# Fitting a nanobody to a helix-turn-helix protein

How does a binder hold a surface rich in arginine and tyrosine? Charged groups are costly to take out of water, and aromatic rings need partners that fit their shape. That is the problem posed by our target, a helix-turn-helix domain-containing protein from Nocardiopsaceae.

Target sequence: MRATAQLDPSGAAPDKTSLRQRSASQLWSVHETAAYLCVPEKTLYRWRYMETGPPSHRVGRYVRYVPDEVHAWVLQQP

Starting nanobody (VHH), 124 residues: QVQLVESGGGLVQAGGSLRLSCAASGRTSSISEMGWFRRAPGKEREFVATIIIDLDLDFYTDSVKGRFTISRDHAKNTVSLQMNSLRPEDTAVYYCAARRGVGNFKYEENIDYWGQGTRVTVSA

Folding the sequences together gives this model.
């Protein structure tokens, strides 16, 4: 397995395109989605209860988010 | 496999208070959420309140917000509903409900276990 990007000596963050591609290739947990949106996990649970916020999916006993759906939801916010 | 037993129902005057309890027994480790529904005479059963067990996160139907409080007993397996400022329209049979997994609790089709109900009557 080869790393797709090299960090420069200053420790600069990876570029947005690489992070977006990795995120789009897997489902996100409540934790990962909350971190991405910079909100507490309780906010995602409240939004699910209120049937608002980004789309979520039931996968077995777990809540999962599709990154592209979360991104699209963000772009629709005022 | 999971048994739910309600207690605390009864007759109370309007403006009064009542505390319902629900004890869960059996294989309770899979329960993710517990709460209450009610059925008033001539009406469909409706959601009242719920608590997500591991998060202590509670939700209420609008008509009871600020008057009812759901809480989890420290002994676990027990959930209580404190009902204050009771009104005649709160008269109903109250059902304890529990579910596994992550379906939205406010829809009764997502409930896996039901108690038998406890009657609450609020007189004018």
């Amino acid at each position: 397995m080869r790393a797709t990007a090299q960090l420069d000596p200053s420790g600069a963050a990876p570029d947005k395109t690489s992070l977006r591609q990795r995120s789009a290739s897997q489902l996100w947990s409540v934790h990962e989605t909350a971190a991405y949106l910079c909100v507490p996990e309780k906010t995602l649970y409240r939004w699910r209860y209120m049937e608002t916020g980004p789309p979520s999916h039931r996968v077995g006993r777990y809540v999962r988010y599709v990154p592209d759906e979360v991104h699209a939801w963000v772009l629709q916010q005022p | 496999q999971v048994q739910l037993v309600e207690s605390g129902g009864g007759l109370v005057q309007a403006g009064g208070s009542l505390r319902l309890s629900c004890a869960a027994s059996g294989r309770t480790s899979s329960i993710s959420e517990m709460g209450w529904f009610r059925r008033a005479p001539g009406k469909e059963r409706e959601f009242v309140a719920t608590i997500i067990i591991d998060l202590d996160l509670d939700f209420y139907t609008d008509s009871v917000k600020g008057r009812f409080t759901i809480s989890r007993d420290h002994a676990k397996n027990t959930v209580s509903l404190q009902m204050n400022s009771l009104r005649p329209e709160d008269t109903a049979v109250y059902y304890c409900a529990a579910r596994r997994g992550v379906g939205n609790f406010k829809y009764e089709e997502n409930i896996d276990y039901w108690g038998q109900g406890t009657r609450v009557t609020v007189s004018a």

All structures and outcomes here come from computational predictions of the interface, not from measurements. Numbering runs sequentially along each chain rather than by an antibody scheme. Each round mutates the best design so far, called the reference.

## CDR3 and its neighbours

Does p.Arg100Gly, in CDR3, improve on the starting design? No, predicted binding declines. Neither version is placed reliably on the target, so contacts cannot tell us why.

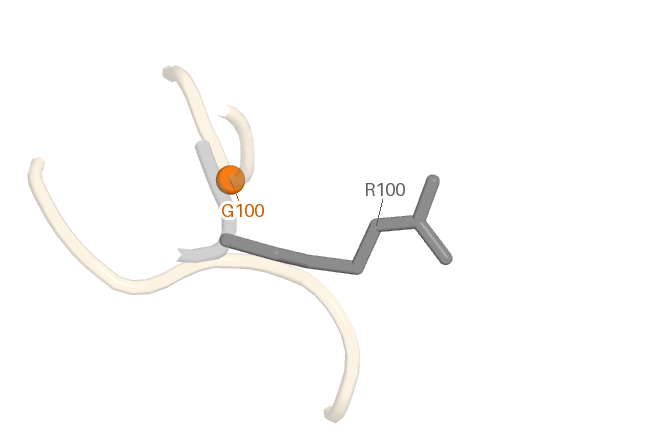
Binder mutation p.Arg100Gly, with the old side chain gray and the new orange; target residues, blue in close-ups, are too distant to appear here. In every panel, a dashed line is a polar contact in that particular model; only those that persist from model to model count as bonds in the text.

Is the binder worse after p.Ser32Asn in CDR1, with p.Val102Asp and p.Asn104Leu in CDR3? No, it is predicted to bind better, and it becomes the reference.

We now have a defined interface. Binder Asp102 forms a salt bridge with target Arg64, packs against target Tyr62 and Val63, and makes hydrogen bonds involving backbone atoms with target Arg48, Arg61 and Val63. Binder Leu104 rests on target Arg48 and Tyr49, while binder Asn32 has no lasting contact. An acid plausibly suits this basic patch, but this round cannot divide the credit.

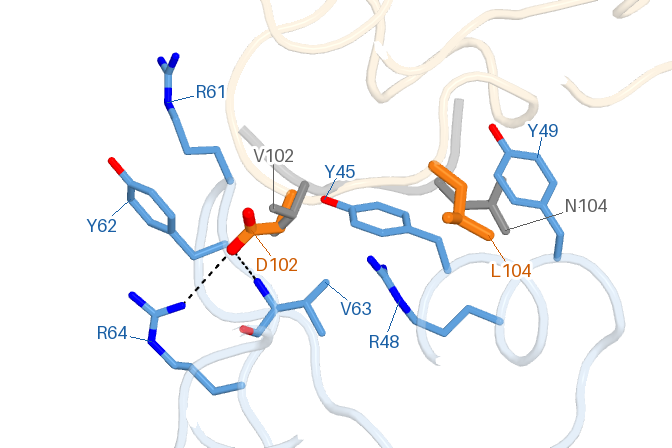
Mutations p.Val102Asp and p.Asn104Leu near target Arg48, Tyr49 and Arg61 to Arg64, with the old binder laid onto the new pose.

Which binds more strongly, p.Asp102Thr or the reference? The reference, by a wide predicted margin. Threonine can hydrogen-bond but has no charge to pair with target Arg64, which may be why the variant finds no dependable placement.

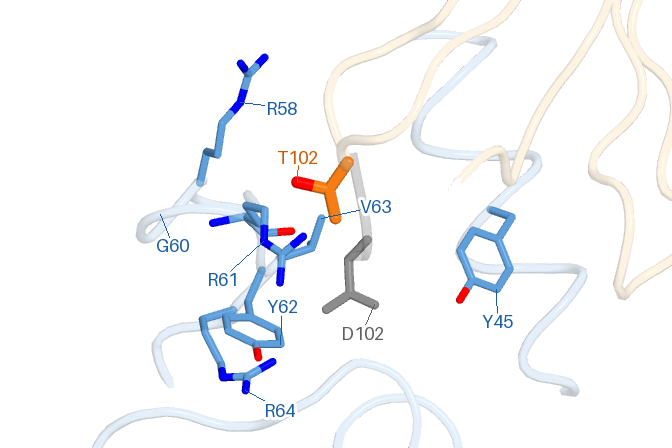
Mutation p.Asp102Thr beside target Arg61, Tyr62, Val63 and Arg64.

Would we prefer a variant combining p.Leu55Lys in CDR2 with p.Leu104Thr and p.Asp112Ala in CDR3? No, the reference is expected to bind far better. There, binder Leu55 lies against target Lys42 and Tyr45, binder Leu104 covers target Arg48 and Tyr49, and binder Asp112 grazes target Arg61. The variant's pose is uncertain. Losing hydrophobic packing could matter, as could making the binder more positive near a basic surface.

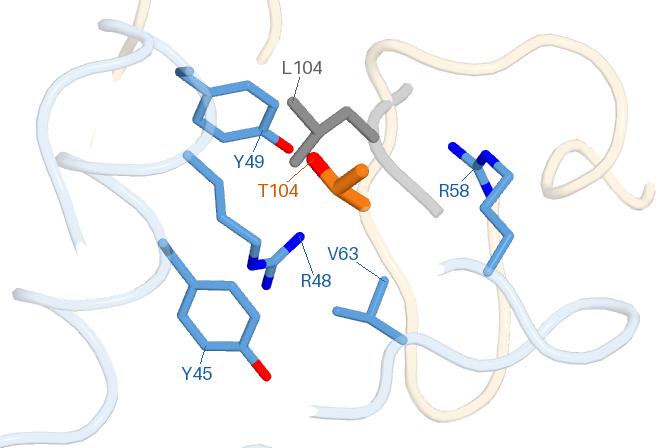
Mutation p.Leu104Thr with target Tyr45, Arg48 and Tyr49.

Should p.Lys106Ala count as a gain? No, it brings a large predicted loss, with no settled pose. Binder Lys106 packs against target Tyr49, hydrogen-bonds to its backbone and forms a salt bridge with target Glu51. Alanine presumably lacks both the reach and the charge.

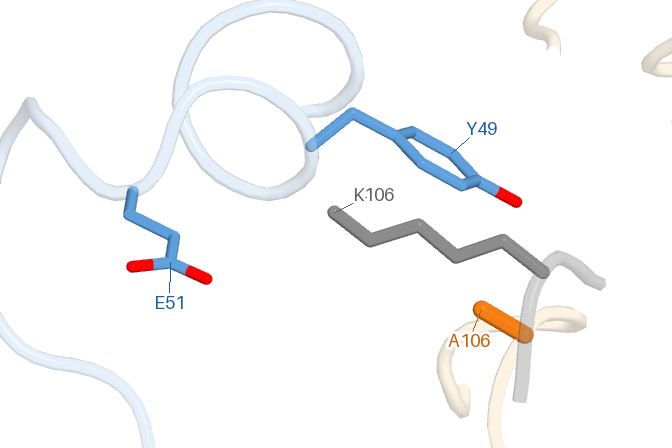
Mutation p.Lys106Ala beside target Tyr49 and Glu51.

Do p.Gly103Pro and p.Phe105Leu together weaken or strengthen the grip? Neither; the modelled grip is essentially unchanged, and the reference stays.

Binder Gly103 only brushes target Arg61 and Val63, whereas proline packs against target Tyr45, and binder Arg99 and Arg100 gain contacts with target Arg61. However, binder Leu104 leaves target Arg48 and Tyr49 for Arg58, and binder residues 102 and 105 lose backbone hydrogen bonds to target Arg48 and Tyr49, respectively. Gains and losses seem to cancel.

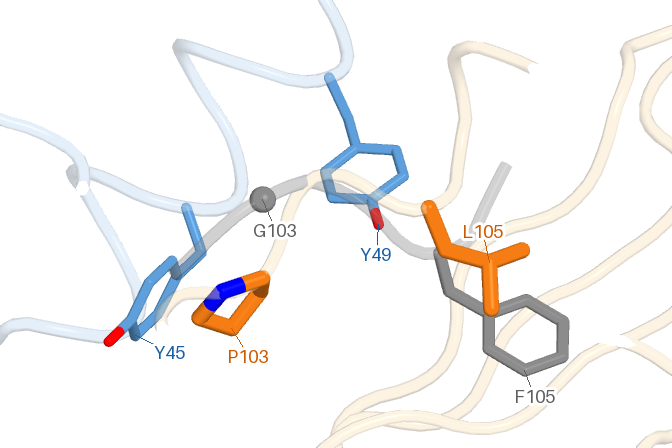
Mutations p.Gly103Pro and p.Phe105Leu with target Tyr45 and Tyr49.

Does pairing p.Leu104Tyr with p.Glu109Ala improve binding? No, predicted binding falls sharply, and the placement becomes unreliable. Tyrosine may be too bulky for leucine's place against target Arg48 and Tyr49, while alanine cannot keep binder Glu109's salt bridge to target Arg58. Either could be responsible.

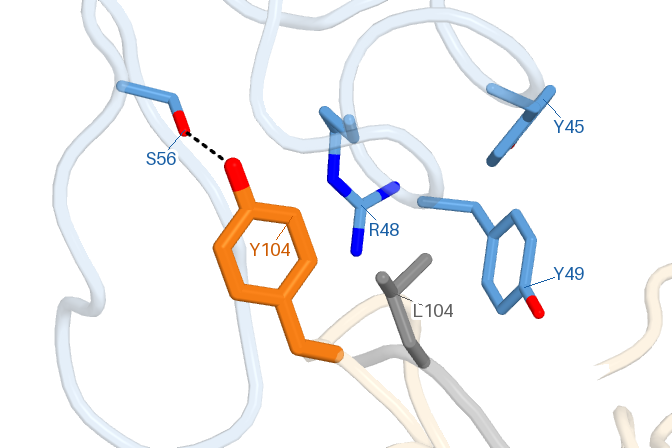
Mutation p.Leu104Tyr among target Tyr45, Arg48, Tyr49 and Ser56.

Is the binder worse after p.Asp102Phe? Yes, far worse in the prediction, with no clear pose. A large ring offers more surface to target Tyr62 and Val63, but apparently cannot replace aspartate's polar contacts.

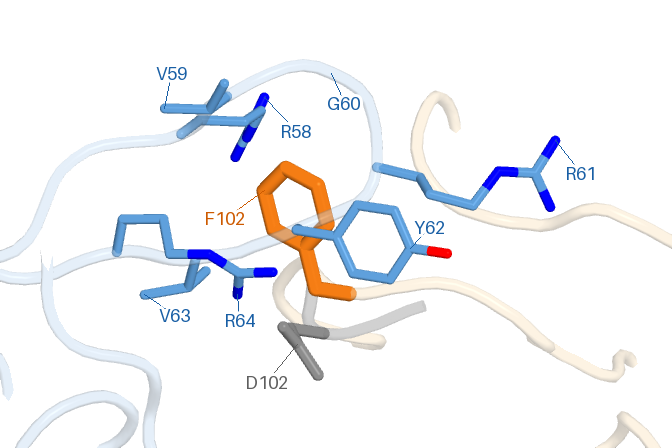
Mutation p.Asp102Phe near target Arg58 to Arg64, with the variant laid onto the earlier design's pose.

## Around the target's helical tyrosines

How does p.Glu33Thr in CDR1, together with p.Gly101Trp in CDR3, rank against the reference? The reference is predicted to bind much more strongly. Binder Glu33 hydrogen-bonds to target Tyr49, and binder Gly101 skims target Arg61; the variant cannot be placed with confidence. Threonine may fall short of its partner, or tryptophan may crowd the loop.

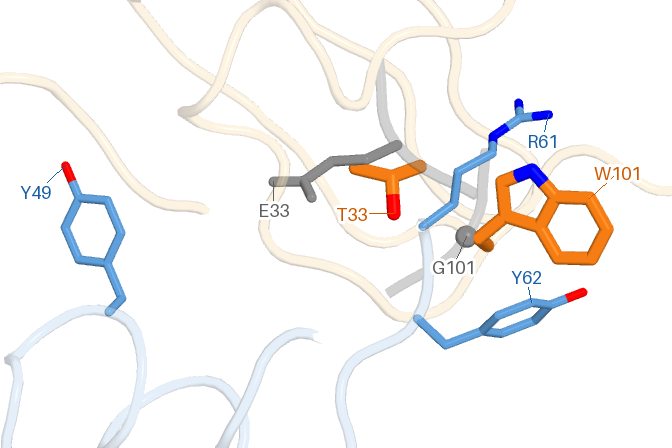
Mutations p.Gly101Trp and p.Glu33Thr with target Tyr49, Arg61 and Tyr62.

Would p.Phe59Tyr, in CDR2, be the better choice? No, the reference has better computed binding. Binder Phe59 sits against target Arg46 and Tyr49. An added hydroxyl might be awkward to bury there, though the variant's uncertain pose leaves this a guess.

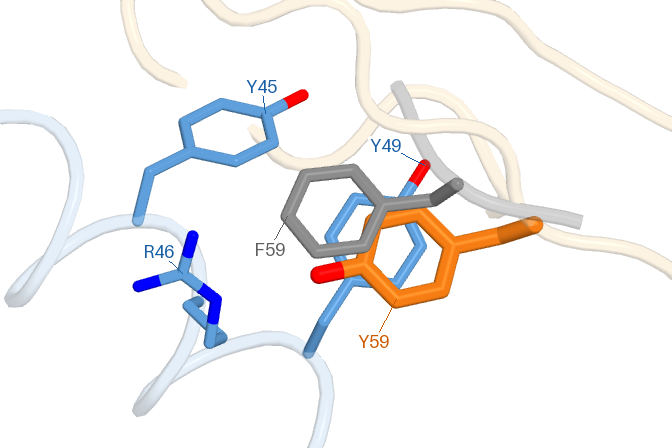
Mutation p.Phe59Tyr beside target Tyr45, Arg46 and Tyr49.

Is p.Phe105Leu on its own a gain-of-binding mutation? Yes, it gains predicted binding and joins the reference. Its backbone hydrogen bond to target Tyr49 persists, while binder Glu33 gains packing against that tyrosine and binder Leu57 against target Arg46. The smaller side chain may let the other loops settle closer. It also suggests that p.Gly103Pro offsets this benefit in the earlier pairing.

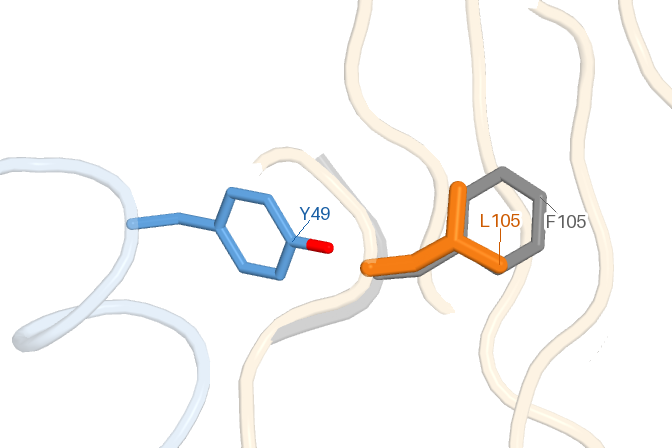
Mutation p.Phe105Leu next to target Tyr49.

## The target's basic strand and the binder's CDR2 and CDR3

Does p.Arg100Gly weaken or strengthen this newer reference? Neither; the predicted grip is about the same, so arginine stays. Glycine removes a positive charge close to target Arg61, but binder Glu109 loses its salt bridge to target Arg58, perhaps cancelling the relief. In neither background does this mutation help.

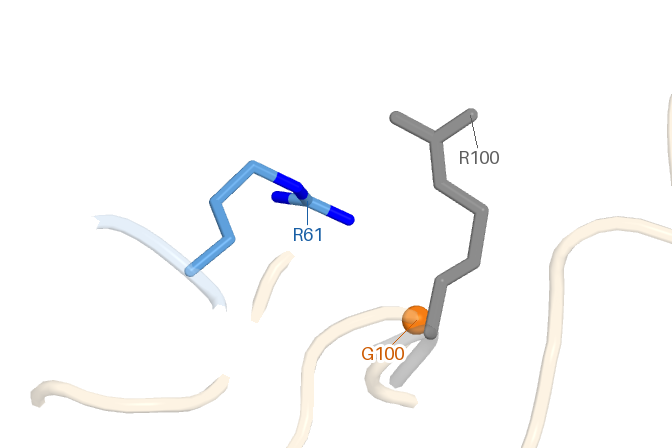
Mutation p.Arg100Gly near target Arg61.

Does p.Asp58Thr, in CDR2, improve binding? No, computed binding is on a par, and the reference stands. Neither side chain holds a contact with the target, and the lost packing of binder Leu57 against target Arg46 seems to cost little.

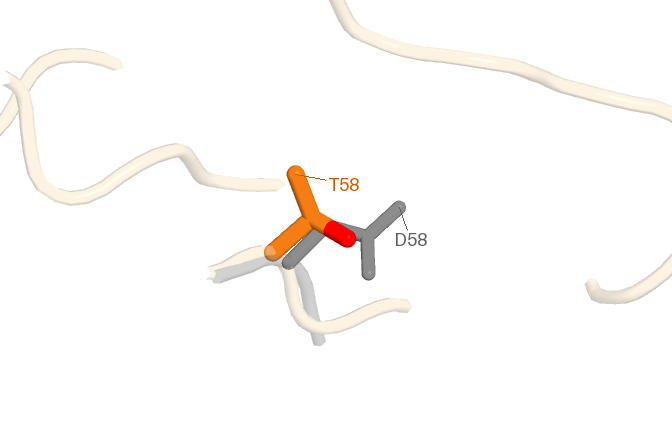
Mutation p.Asp58Thr, with no target residue near enough to draw.

Is the binder worse after p.Asp102Val, which restores the starting residue? Yes, it is predicted to bind far worse. Valine keeps the backbone hydrogen bond to target Arg48 and packs against target Arg58, Arg61 and Tyr62. Gone are the salt bridge to target Arg64 and the hydrogen bonds to target Arg61 and Val63. This reversal isolates aspartate's contribution and suggests that packing is no substitute for its polar network.

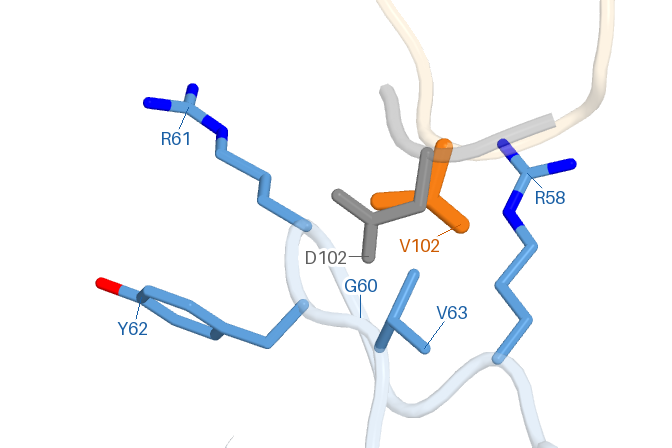
Mutation p.Asp102Val near target Arg58, Arg61, Tyr62 and Val63, with the old binder laid onto the new pose.

Which binds more strongly, the reference or p.Gly101Met with p.Asp102Ile? The prediction heavily favors the reference. The variant has no trustworthy pose. Isoleucine, like the other replacements for binder Asp102, cannot form the salt bridge, although methionine near target Arg61 may add to the damage.

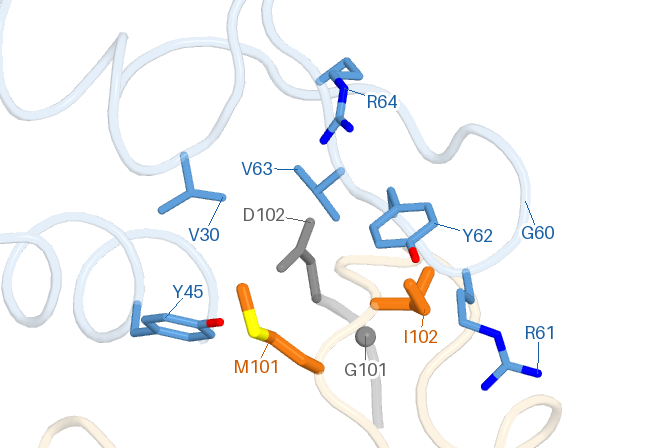
Mutations p.Asp102Ile and p.Gly101Met near target Val30 and Arg61 to Arg64, with the variant laid onto the earlier design's pose.

Would we choose p.Ile53Leu in CDR2, with p.Arg99Ala in CDR3, over the reference? Yes, the variant is expected to bind better, and both mutations carry forward. Neither new residue touches the target consistently, and binder Arg99 only grazes target Tyr45 beforehand. Binder Asn32 gains a hydrogen bond to target Tyr45, while binder Glu33 loses packing against target Tyr49. These contacts do not clearly explain the gain.

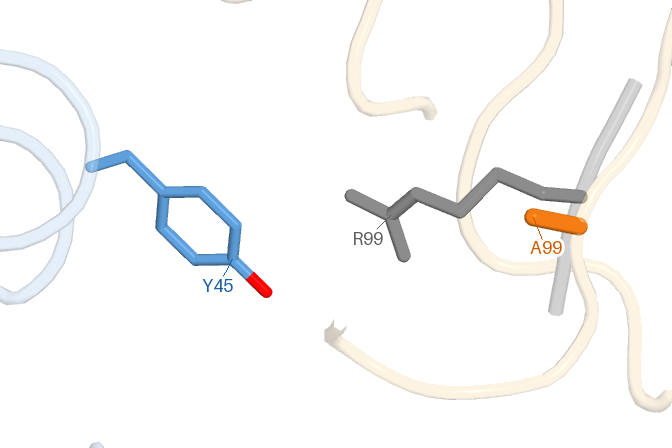
Mutation p.Arg99Ala near target Tyr45.

Should p.Asn110Trp, in CDR3, count as a gain? Yes, modelled binding improves, and the mutation is kept. Asparagine's hydrogen bond to target Arg58 gives way to packing across target Arg58, Arg61, Tyr62 and Val63. A broad indole ring plausibly suits this patch, since arginines associate well with aromatic faces.

Elsewhere, binder Phe47, Leu55 and Leu57 gain contacts with target Tyr49, Lys42 and Tyr45, respectively. Binder Asn32 and Glu33 lose their hydrogen bonds to those tyrosines, and binder Thr50 leaves target Tyr49.

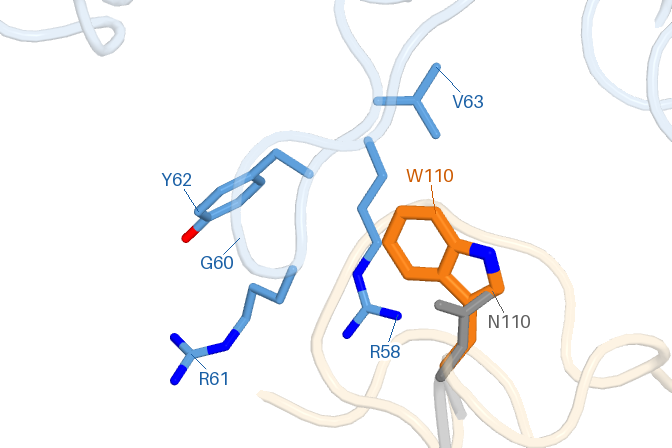
Mutation p.Asn110Trp with target Arg58, Arg61, Tyr62 and Val63.

## The whole interface

That variant is the best overall, predicted to bind far better than the start, with a confidently modelled interface. It carries p.Ser32Asn, p.Ile53Leu, p.Arg99Ala, p.Val102Asp, p.Asn104Leu, p.Phe105Leu and p.Asn110Trp.

Final sequence: QVQLVESGGGLVQAGGSLRLSCAASGRTSSINEMGWFRRAPGKEREFVATIILDLDLDFYTDSVKGRFTISRDHAKNTVSLQMNSLRPEDTAVYYCAAARGDGLLKYEEWIDYWGQGTRVTVSA

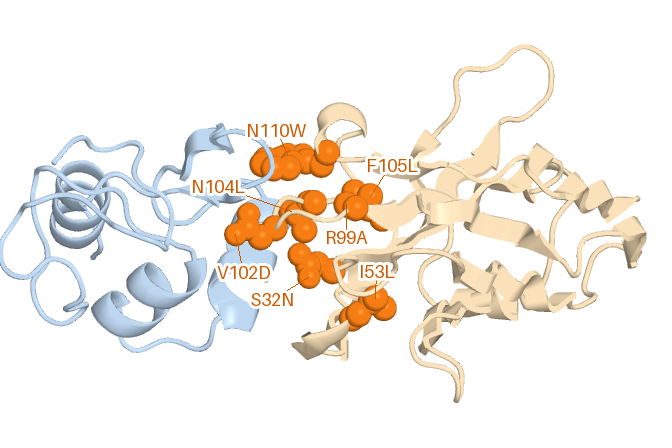
The final complex, with the target pale blue, the binder pale orange and side chains that differ from the start as orange spheres.

So what does this target want? Along its basic strand, the predictions favor a small acid at binder position 102, paired with target Arg64, and a broad aromatic at binder position 110. Against its helix, they favor the binder's Phe59 and long Lys106, with leucine rather than phenylalanine at 105. The binder's Phe47, Ile52, Leu55, Leu57 and Leu104 complete the modelled hydrophobic cover over target Tyr45 and Tyr49, though none is tested alone.

The predictions argue against uncharged replacements for binder Asp102, trimming binder Lys106 to alanine, or adding a hydroxyl to binder Phe59. Bulk at binder position 101 and polar replacements for binder Leu55 or Leu104 also look unfavorable, though that evidence comes only from combined mutations.